Nanobody design against a ribbon-helix-helix domain-containing protein

The target is a ribbon-helix-helix domain-containing protein from Pseudomonadota: MTPFIQKYSVTLKGHRTSISLEPLFWDVLNHFAKNQKKALSTLISDIEEELLKSKSSANLSSFIRLYILQELLNHYPMNIKH

The starting nanobody, numbered sequentially like the target, is: DVQLVESGGGLVQPGGSLRLSCAASGRTLSNHLTGWFRQAPGKAREFVVAILPDGITFDAVSLEGRFTISRDNAKNTVYLQINSLRPEDTAVYYCASDSLTGASAKSIEELFDYWGQGTLVTVSS

Folding the sequences together gives this model.
Amino acid sequence: MTPFIQKYSVTLKGHRTSISLEPLFWDVLNHFAKNQKKALSTLISDIEEELLKSKSSANLSSFIRLYILQELLNHYPMNIKH
Amino acid sequence: DVQLVESGGGLVQPGGSLRLSCAASGRTLSNHLTGWFRQAPGKAREFVVAILPDGITFDAVSLEGRFTISRDNAKNTVYLQINSLRPEDTAVYYCASDSLTGASAKSIEELFDYWGQGTLVTVSS
């Protein structure tokens, strides 16, 4: 197992789930929650809701990473390719 | 020590193509976020494209898909393919690799701690 991706346990809407992120993205996510004056679990729930609306099959961890990148680009449009 | 060395810059004609390389030592790029930035004379450095450890890439929409990043894991090298070159693409192009922390990052540039020396691309008329 590489030290670059860590598992983080969070409680969303009354159930526990696991998010796999690089520590640098986890740090940014916590910073965003603090700046928005939200609990981290609330921010993650909001992001999950957007994922569910998107018809995407992306997992939550991947969608969180994309959310972070979009915010850091100051909502500057970007293309995402596989 | 982490080192990134860009190569492949030069003078090209408008409409042409160029491939830049970034060879890394001191870390395995397939385990990190790697990106390309550019800085034209008198302008702020700007984000071009990046690749995640899992191979997902993302680029700036304003560049109209003309910039493609790829990675050769065996060579520990990332590439930037630049197509349909325009005079406004004239810039120093930088390869960058992530930090291990994102605390206090306010822009995508602040996710990167390691930077190459840059390679100059000049697009003539």
């Amino acid at each position: 197992m590489t030290p670059f991706i860590q598992k983080y346990s969070v409680t969303l809407k009354g159930h526990r789930t696991s998010i796999s992120l690089e520590p640098l993205f986890w740090d940014v996510l916590n910073h965003f929650a603090k700046n928005q004056k939200k609990a981290l679990s609330t921010l993650i729930s909001d992001i999950e809701e957007e994922l569910l609306k998107s018809k995407s099959s992306a997992n939550l961890s991947s969608f969180i990473r994309l959310y972070i990148l979009q915010e850091l680009l100051n909502h500057y449009p970007m293309n995402i390719k596989h | 020590d982490v080192q990134l060395v860009e190569s492949g810059g030069g003078l090209v004609q408008p409409g042409g193509s160029l491939r830049l390389s970034c060879a890394a030592s001191g870390r395995t790029l397939s385990n990190h976020l790697t990106g390309w930035f550019r800085q034209a004379p008198g302008k702020a450095r700007e984000f071009v494209v990046a690749i995640l450890p899992d191979g997902i890439t993302f680029d700036a929409v304003s560049l109209e898909g003309r910039f493609t990043i790829s990675r050769d894991n065996a060579k520990n090298t990332v590439y930037l393919q630049i197509n349909s070159l325009r005079p406004e693409d004239t810039a120093v192009y930088y390869c960058a690799s992530d930090s291990l922390t994102g605390a206090s990052a306010k822009s995508i540039e602040e996710l990167f701690d390691y930077w190459g020396q840059g390679t100059l691309v000049t697009v003539s008329s």

All structures and binding effects described here are computed predictions, not laboratory measurements.

Trial 1 changes the binder's His32 to Trp in CDR1, where the histidine rests against the target's Phe4. The mutation is predicted to impair binding. No reliable placement of the binder emerges, perhaps because the larger indole does not fit here.

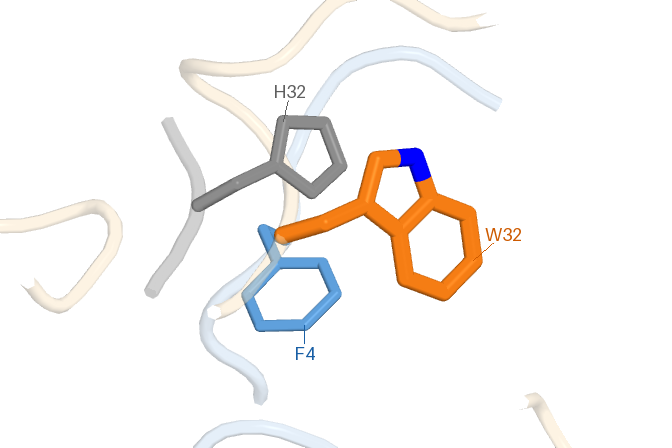
His32 to Trp beside target Phe4, with the old side chain gray, the new one orange and target residues blue. Only one of the repeated predictions is pictured each time, with dashes for its possible hydrogen bonds; only those that persist from model to model count as bonds in the text.

Trial 2 combines Asn31 to Glu, His32 to Glu, Gly102 to Trp and Ile108 to Met. Asn31 and His32 contact target Phe4. In CDR3, Gly102 grazes target Leu24, Asp27 and Val28, while Ile108 meets target Leu73 and forms a backbone hydrogen bond with Leu72. Computed binding goes down. The binding geometry becomes uncertain, and no single mutation can be blamed.

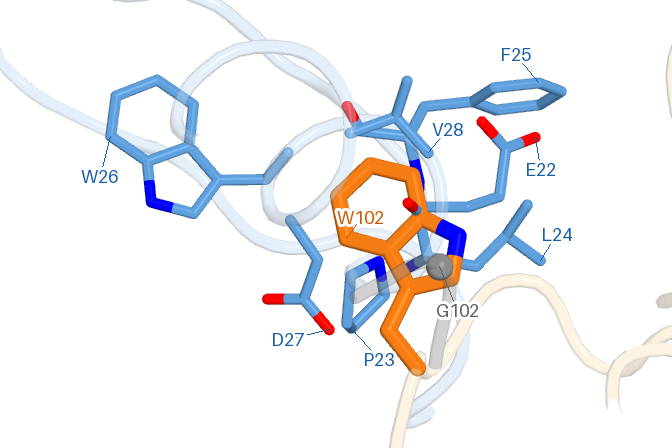
Gly102 to Trp, overlaid on the earlier pose, with target residues Glu22 through Val28.

Trial 3 changes only Gly102 to Arg, at the spot skimming target Leu24, Asp27 and Val28. This variant is expected to be a weaker binder. It has no dependable pose, despite the possibility of pairing arginine with Asp27. The loop may need glycine's small size or backbone freedom.

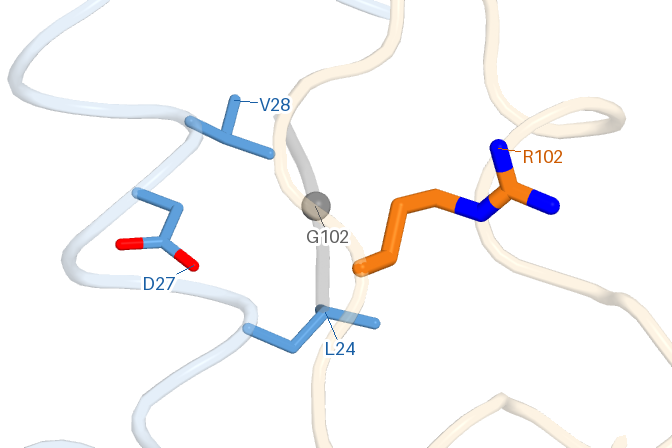
Gly102 to Arg near target Leu24, Asp27 and Val28.

Trial 4 changes Asp98 to Ser in CDR3, where the aspartate lies against target Leu24. Computed binding is about the same, and the starting design remains the baseline. Serine hardly reaches Leu24, and binder Thr101 loses its hydrogen bond to target Asp27. New contacts with target Pro3, Glu22 and Leu69 may compensate.

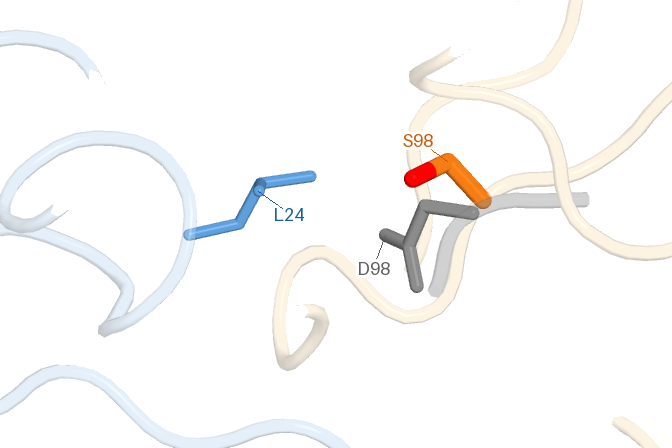
Asp98 to Ser beside target Leu24.

Trial 5 changes Ile56 to Glu in CDR2, replacing a side chain that leans on target His82. Computed binding goes up sharply, and this becomes the baseline. Glu56 forms a salt bridge with target Arg65, while binder Pro53, Phe58 and Ile108 gain contacts with target Glu22, Leu66 and Leu69, respectively. Pairing with the arginine's positive charge probably helps seat the loop.

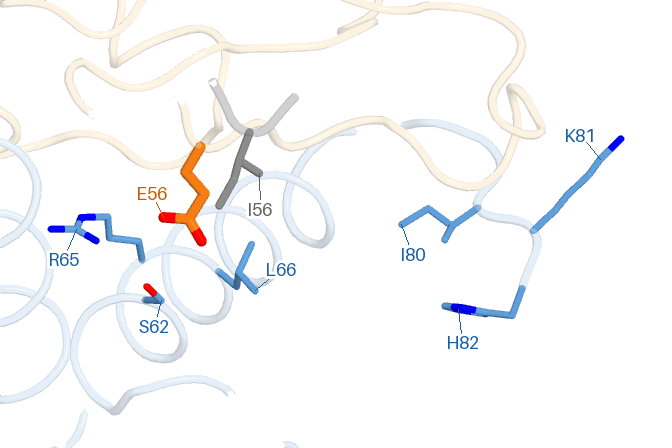
Ile56 to Glu with target Ser62, Arg65, Leu66, Ile80, Lys81 and His82.

Trial 6 changes Asp54 to Gln, at a CDR2 position that also has a salt bridge with target Arg65. The mutation is disfavored by the calculation. Glutamine contacts target Ile5 but loses the bridge, suggesting that a neutral amide cannot stand in for the carboxylate.

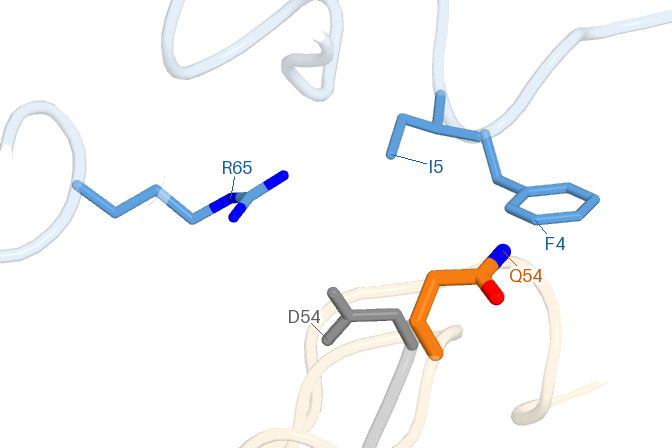
Asp54 to Gln with target Phe4, Ile5 and Arg65.

Trial 7 changes Glu56 to Ser, replacing the other acidic partner of target Arg65. This is predicted to destabilize the complex. Serine hydrogen-bonds to target His82, but the salt bridge goes, as does the contact between binder Pro53 and target Glu22. With glutamate ahead of both isoleucine and serine, charge and reach seem to matter more than polarity alone.

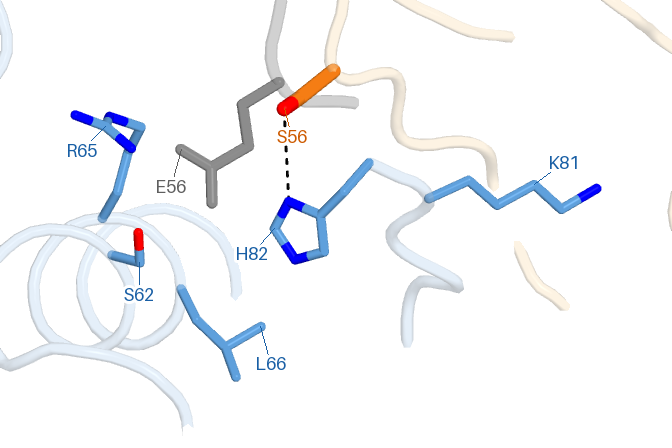
Glu56 to Ser with target Ser62, Arg65, Leu66, Lys81 and His82.

Trial 8 combines Leu52 to Phe and Phe58 to Val in CDR2 with Thr101 to Arg and Ala105 to Val in CDR3. Leu52 contacts target Phe25 and Arg65, and Phe58 contacts target Leu66, Leu69 and Leu73. Thr101 brushes target Leu24 and Asp27, and Ala105 just reaches target Leu72. The combination is predicted to improve binding, and all four mutations enter the baseline.

Phe52 keeps the leucine's partners and adds target Glu22 and Leu69. Val58 sits against target Leu69, Met78 and Ile80, Val105 meets Val28 and Leu72, and Arg101 only skims Leu24. Binder Glu56 gains a hydrogen bond to target His82, while Ile108 loses its backbone bond to target Leu72. Better nonpolar packing is a plausible reason, though this trial cannot apportion the credit.

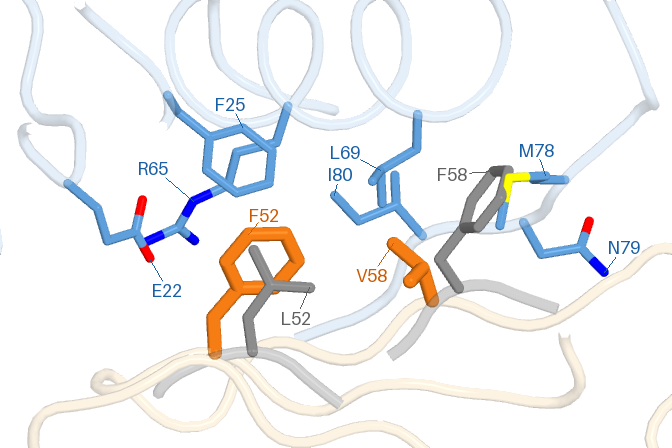
Phe58 to Val and Leu52 to Phe with target Glu22, Phe25, Arg65, Leu69, Met78, Asn79 and Ile80.

Trial 9 makes Asp54 to Gln on the new baseline, where the aspartate contacts target Ile5 and pairs with Arg65. Computed binding goes down. Glutamine keeps only Ile5, while binder Phe52 lets go of target Glu22 and binder Glu56 of target Ile80. The salt bridge may help hold neighboring CDR2 residues in place.

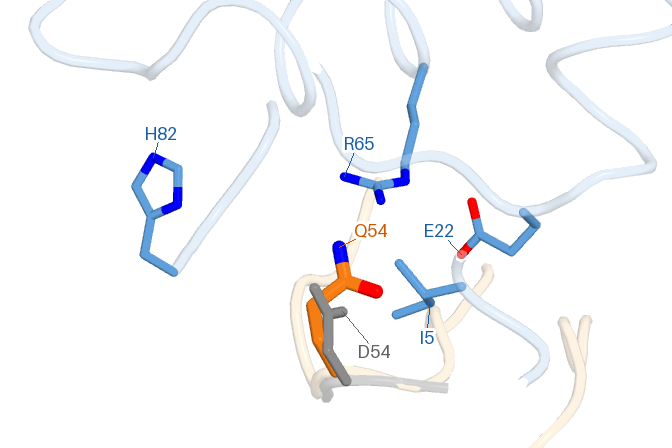
Asp54 to Gln with target Ile5, Glu22, Arg65 and His82.

Trial 10 changes Lys106 to Met in CDR3, where the lysine has only glancing contact with target Leu72. Predicted binding is essentially unchanged, and the baseline stays. Methionine merely brushes target His31 and Leu72, so it probably buries little extra surface.

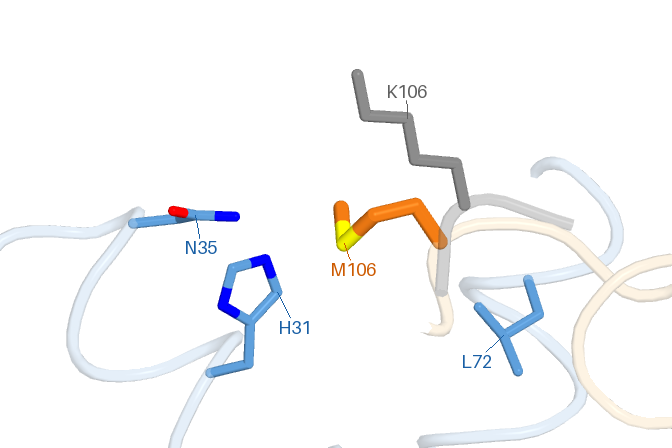
Lys106 to Met near target His31, Asn35 and Leu72.

Trial 11 changes Phe52 to Ile, replacing the ring that lies against target Glu22, Phe25, Arg65 and Leu69. The variant is expected to be a much weaker binder. Of those partners, isoleucine retains only Arg65, and binder Glu56 loses its salt bridge to that residue. Leucine and phenylalanine both reach Phe25, so the compact, beta-branched isoleucine probably has an unsuitable shape for this site.

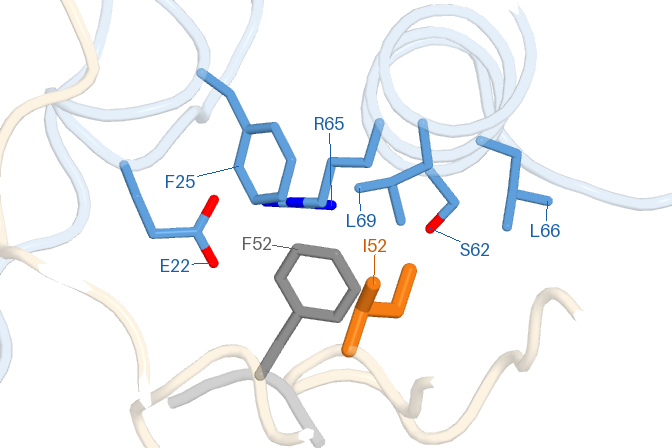
Phe52 to Ile with target Glu22, Phe25, Ser62, Arg65, Leu66 and Leu69.

Trial 12 changes Leu111 to Gln in CDR3, where the leucine nestles against target Leu24 and Leu72. The calculation strongly disfavors it. The binder can no longer be placed with confidence, probably because a polar amide is costly to bury against leucines.

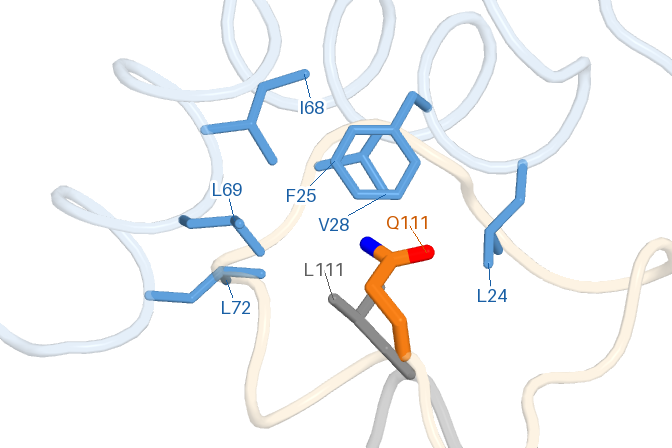
Leu111 to Gln, overlaid on the earlier pose, with target Leu24, Phe25, Val28, Ile68, Leu69 and Leu72.

Trial 13 changes Lys106 to Val, at the position grazing target Leu72. Computed binding holds about level, so lysine is kept. Valine makes the same faint contact. The similar results for lysine, methionine and valine suggest a tolerant position at the edge of the interface.

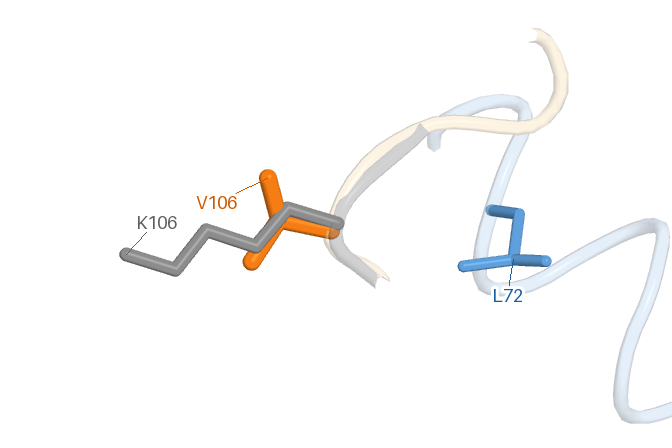
Lys106 to Val beside target Leu72.

Trial 14 changes Ala103 to Asn in CDR3, where the alanine lightly touches target His31. The mutation is predicted to stabilize the complex and joins the baseline. Asparagine comes near target Asp27 as well as His31, but these faint contacts do not explain the gain.

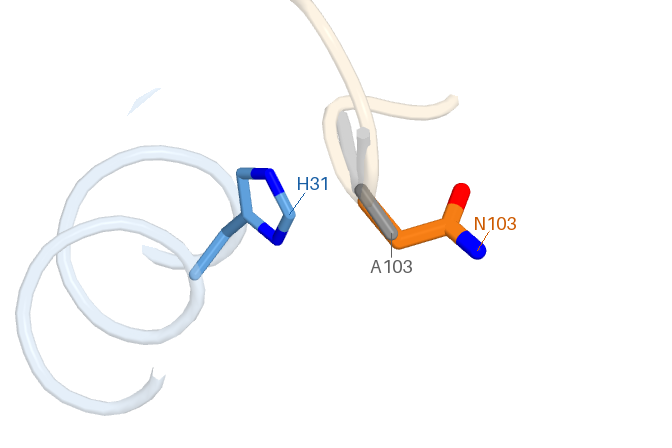
Ala103 to Asn beside target His31.

Trial 15 combines Phe52 to Ile, Arg101 to Lys, Gly102 to Leu and Ile108 to Tyr. Phe52 contacts target Glu22, Phe25, Arg65 and Leu69, and Ile108 contacts target Leu69 and Leu73. Arg101 and Gly102 skim target Leu24 and Asp27, with the glycine also near Val28 and His31. Computed binding falls steeply, and no trustworthy pose remains. Earlier single mutations make Ile52 and the loss of Gly102 likely contributors, but the effects cannot be separated here.

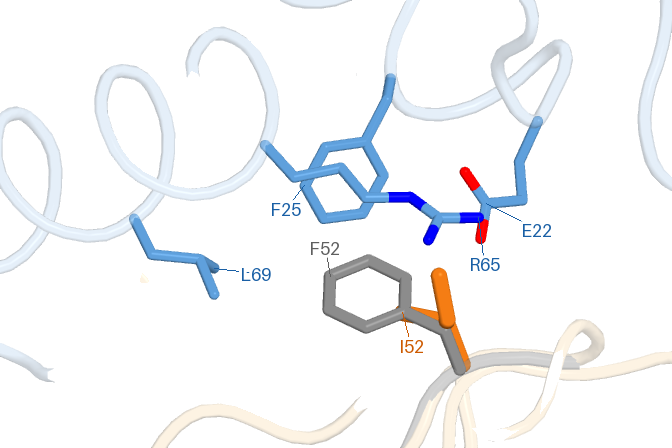
Phe52 to Ile, overlaid on the earlier pose, with target Glu22, Phe25, Arg65 and Leu69.

Trial 16 makes Asp54 to Gln on the baseline carrying Asn103, with the aspartate still touching target Ile5 and bridging to Arg65. It is predicted to impair binding severely. Glutamine keeps Ile5 without the bridge, and binder Phe52, Pro53 and Glu56 lose contact with target Glu22, Ile5 and Ile80, respectively. The same loss across different baselines points to the negative charge as important.

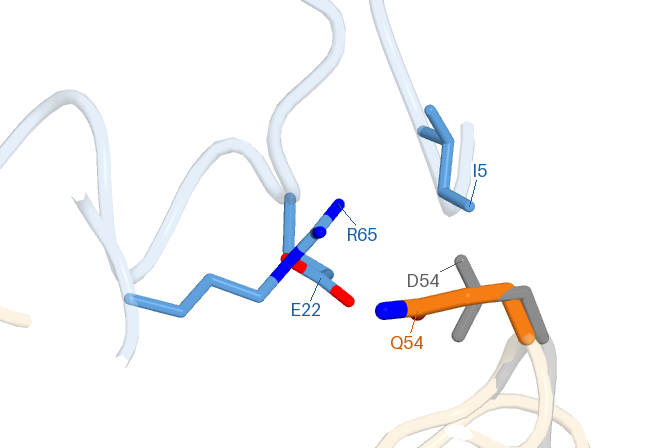
Asp54 to Gln with target Ile5, Glu22 and Arg65.

Trial 17 changes Thr57 to Leu in CDR2, where the backbone hydrogen-bonds to that of target Lys81. The calculation shows no clear preference, and threonine stays. Leucine preserves the bond and adds side-chain contact with Lys81, while binder Asp59 gains a hydrogen bond to target Asn79. The position seems to contribute mainly through its backbone.

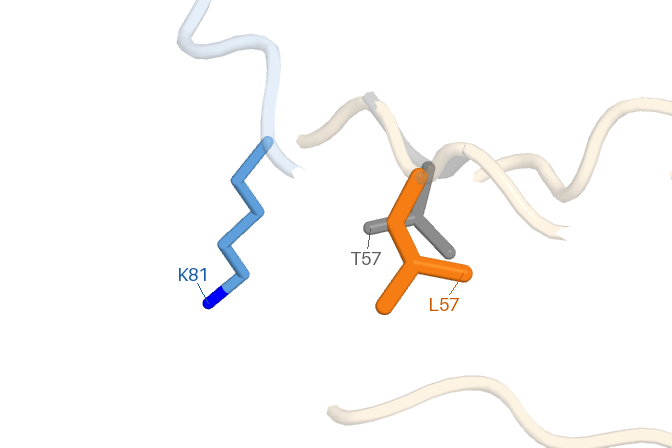
Thr57 to Leu beside target Lys81.

The best design comes from trial 14 and carries Leu52 to Phe, Ile56 to Glu, Phe58 to Val, Thr101 to Arg, Ala103 to Asn and Ala105 to Val. It has a confidently modelled interface and is expected to be a much stronger binder than the start.

Its sequence is: DVQLVESGGGLVQPGGSLRLSCAASGRTLSNHLTGWFRQAPGKAREFVVAIFPDGETVDAVSLEGRFTISRDNAKNTVYLQINSLRPEDTAVYYCASDSLRGNSVKSIEELFDYWGQGTLVTVSS

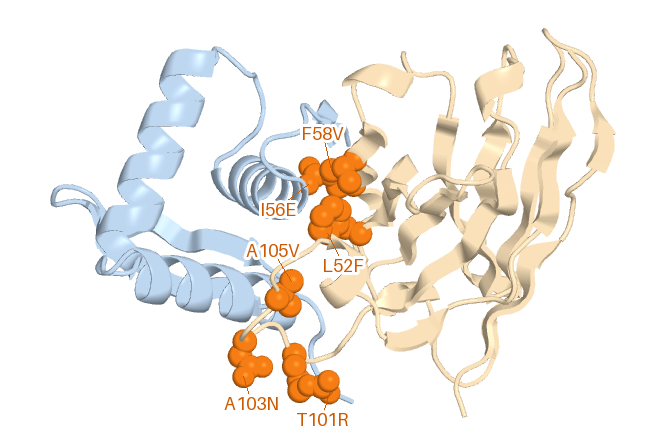
The final complex, with the target pale blue, the binder pale orange and side chains that differ from the start as orange spheres.

For this target, the predictions favor acidic side chains at binder positions 54 and 56, both paired with target Arg65, and phenylalanine at 52, reaching target Phe25 and Leu69. They also favor covering the target's nonpolar surface. Binder Leu111 meets target Leu24 and Leu72, and is supported by a single-mutation trial. Binder Val58, Val105 and Ile108 cover target Val28, Leu69, Leu72, Leu73, Met78 and Ile80 between them, though they are tested only in combinations. Binder residues 57, 59 and 61 hold the target's Pro77 to Lys81 stretch through backbone hydrogen bonds. Asparagine is favored over alanine at binder position 103, while 57, 98 and 106 tolerate the substitutions tried.

On the binder, the predictions argue against neutralizing either acidic partner of Arg65, placing isoleucine at 52 or a polar side chain at 111, and adding bulk at His32 or Gly102.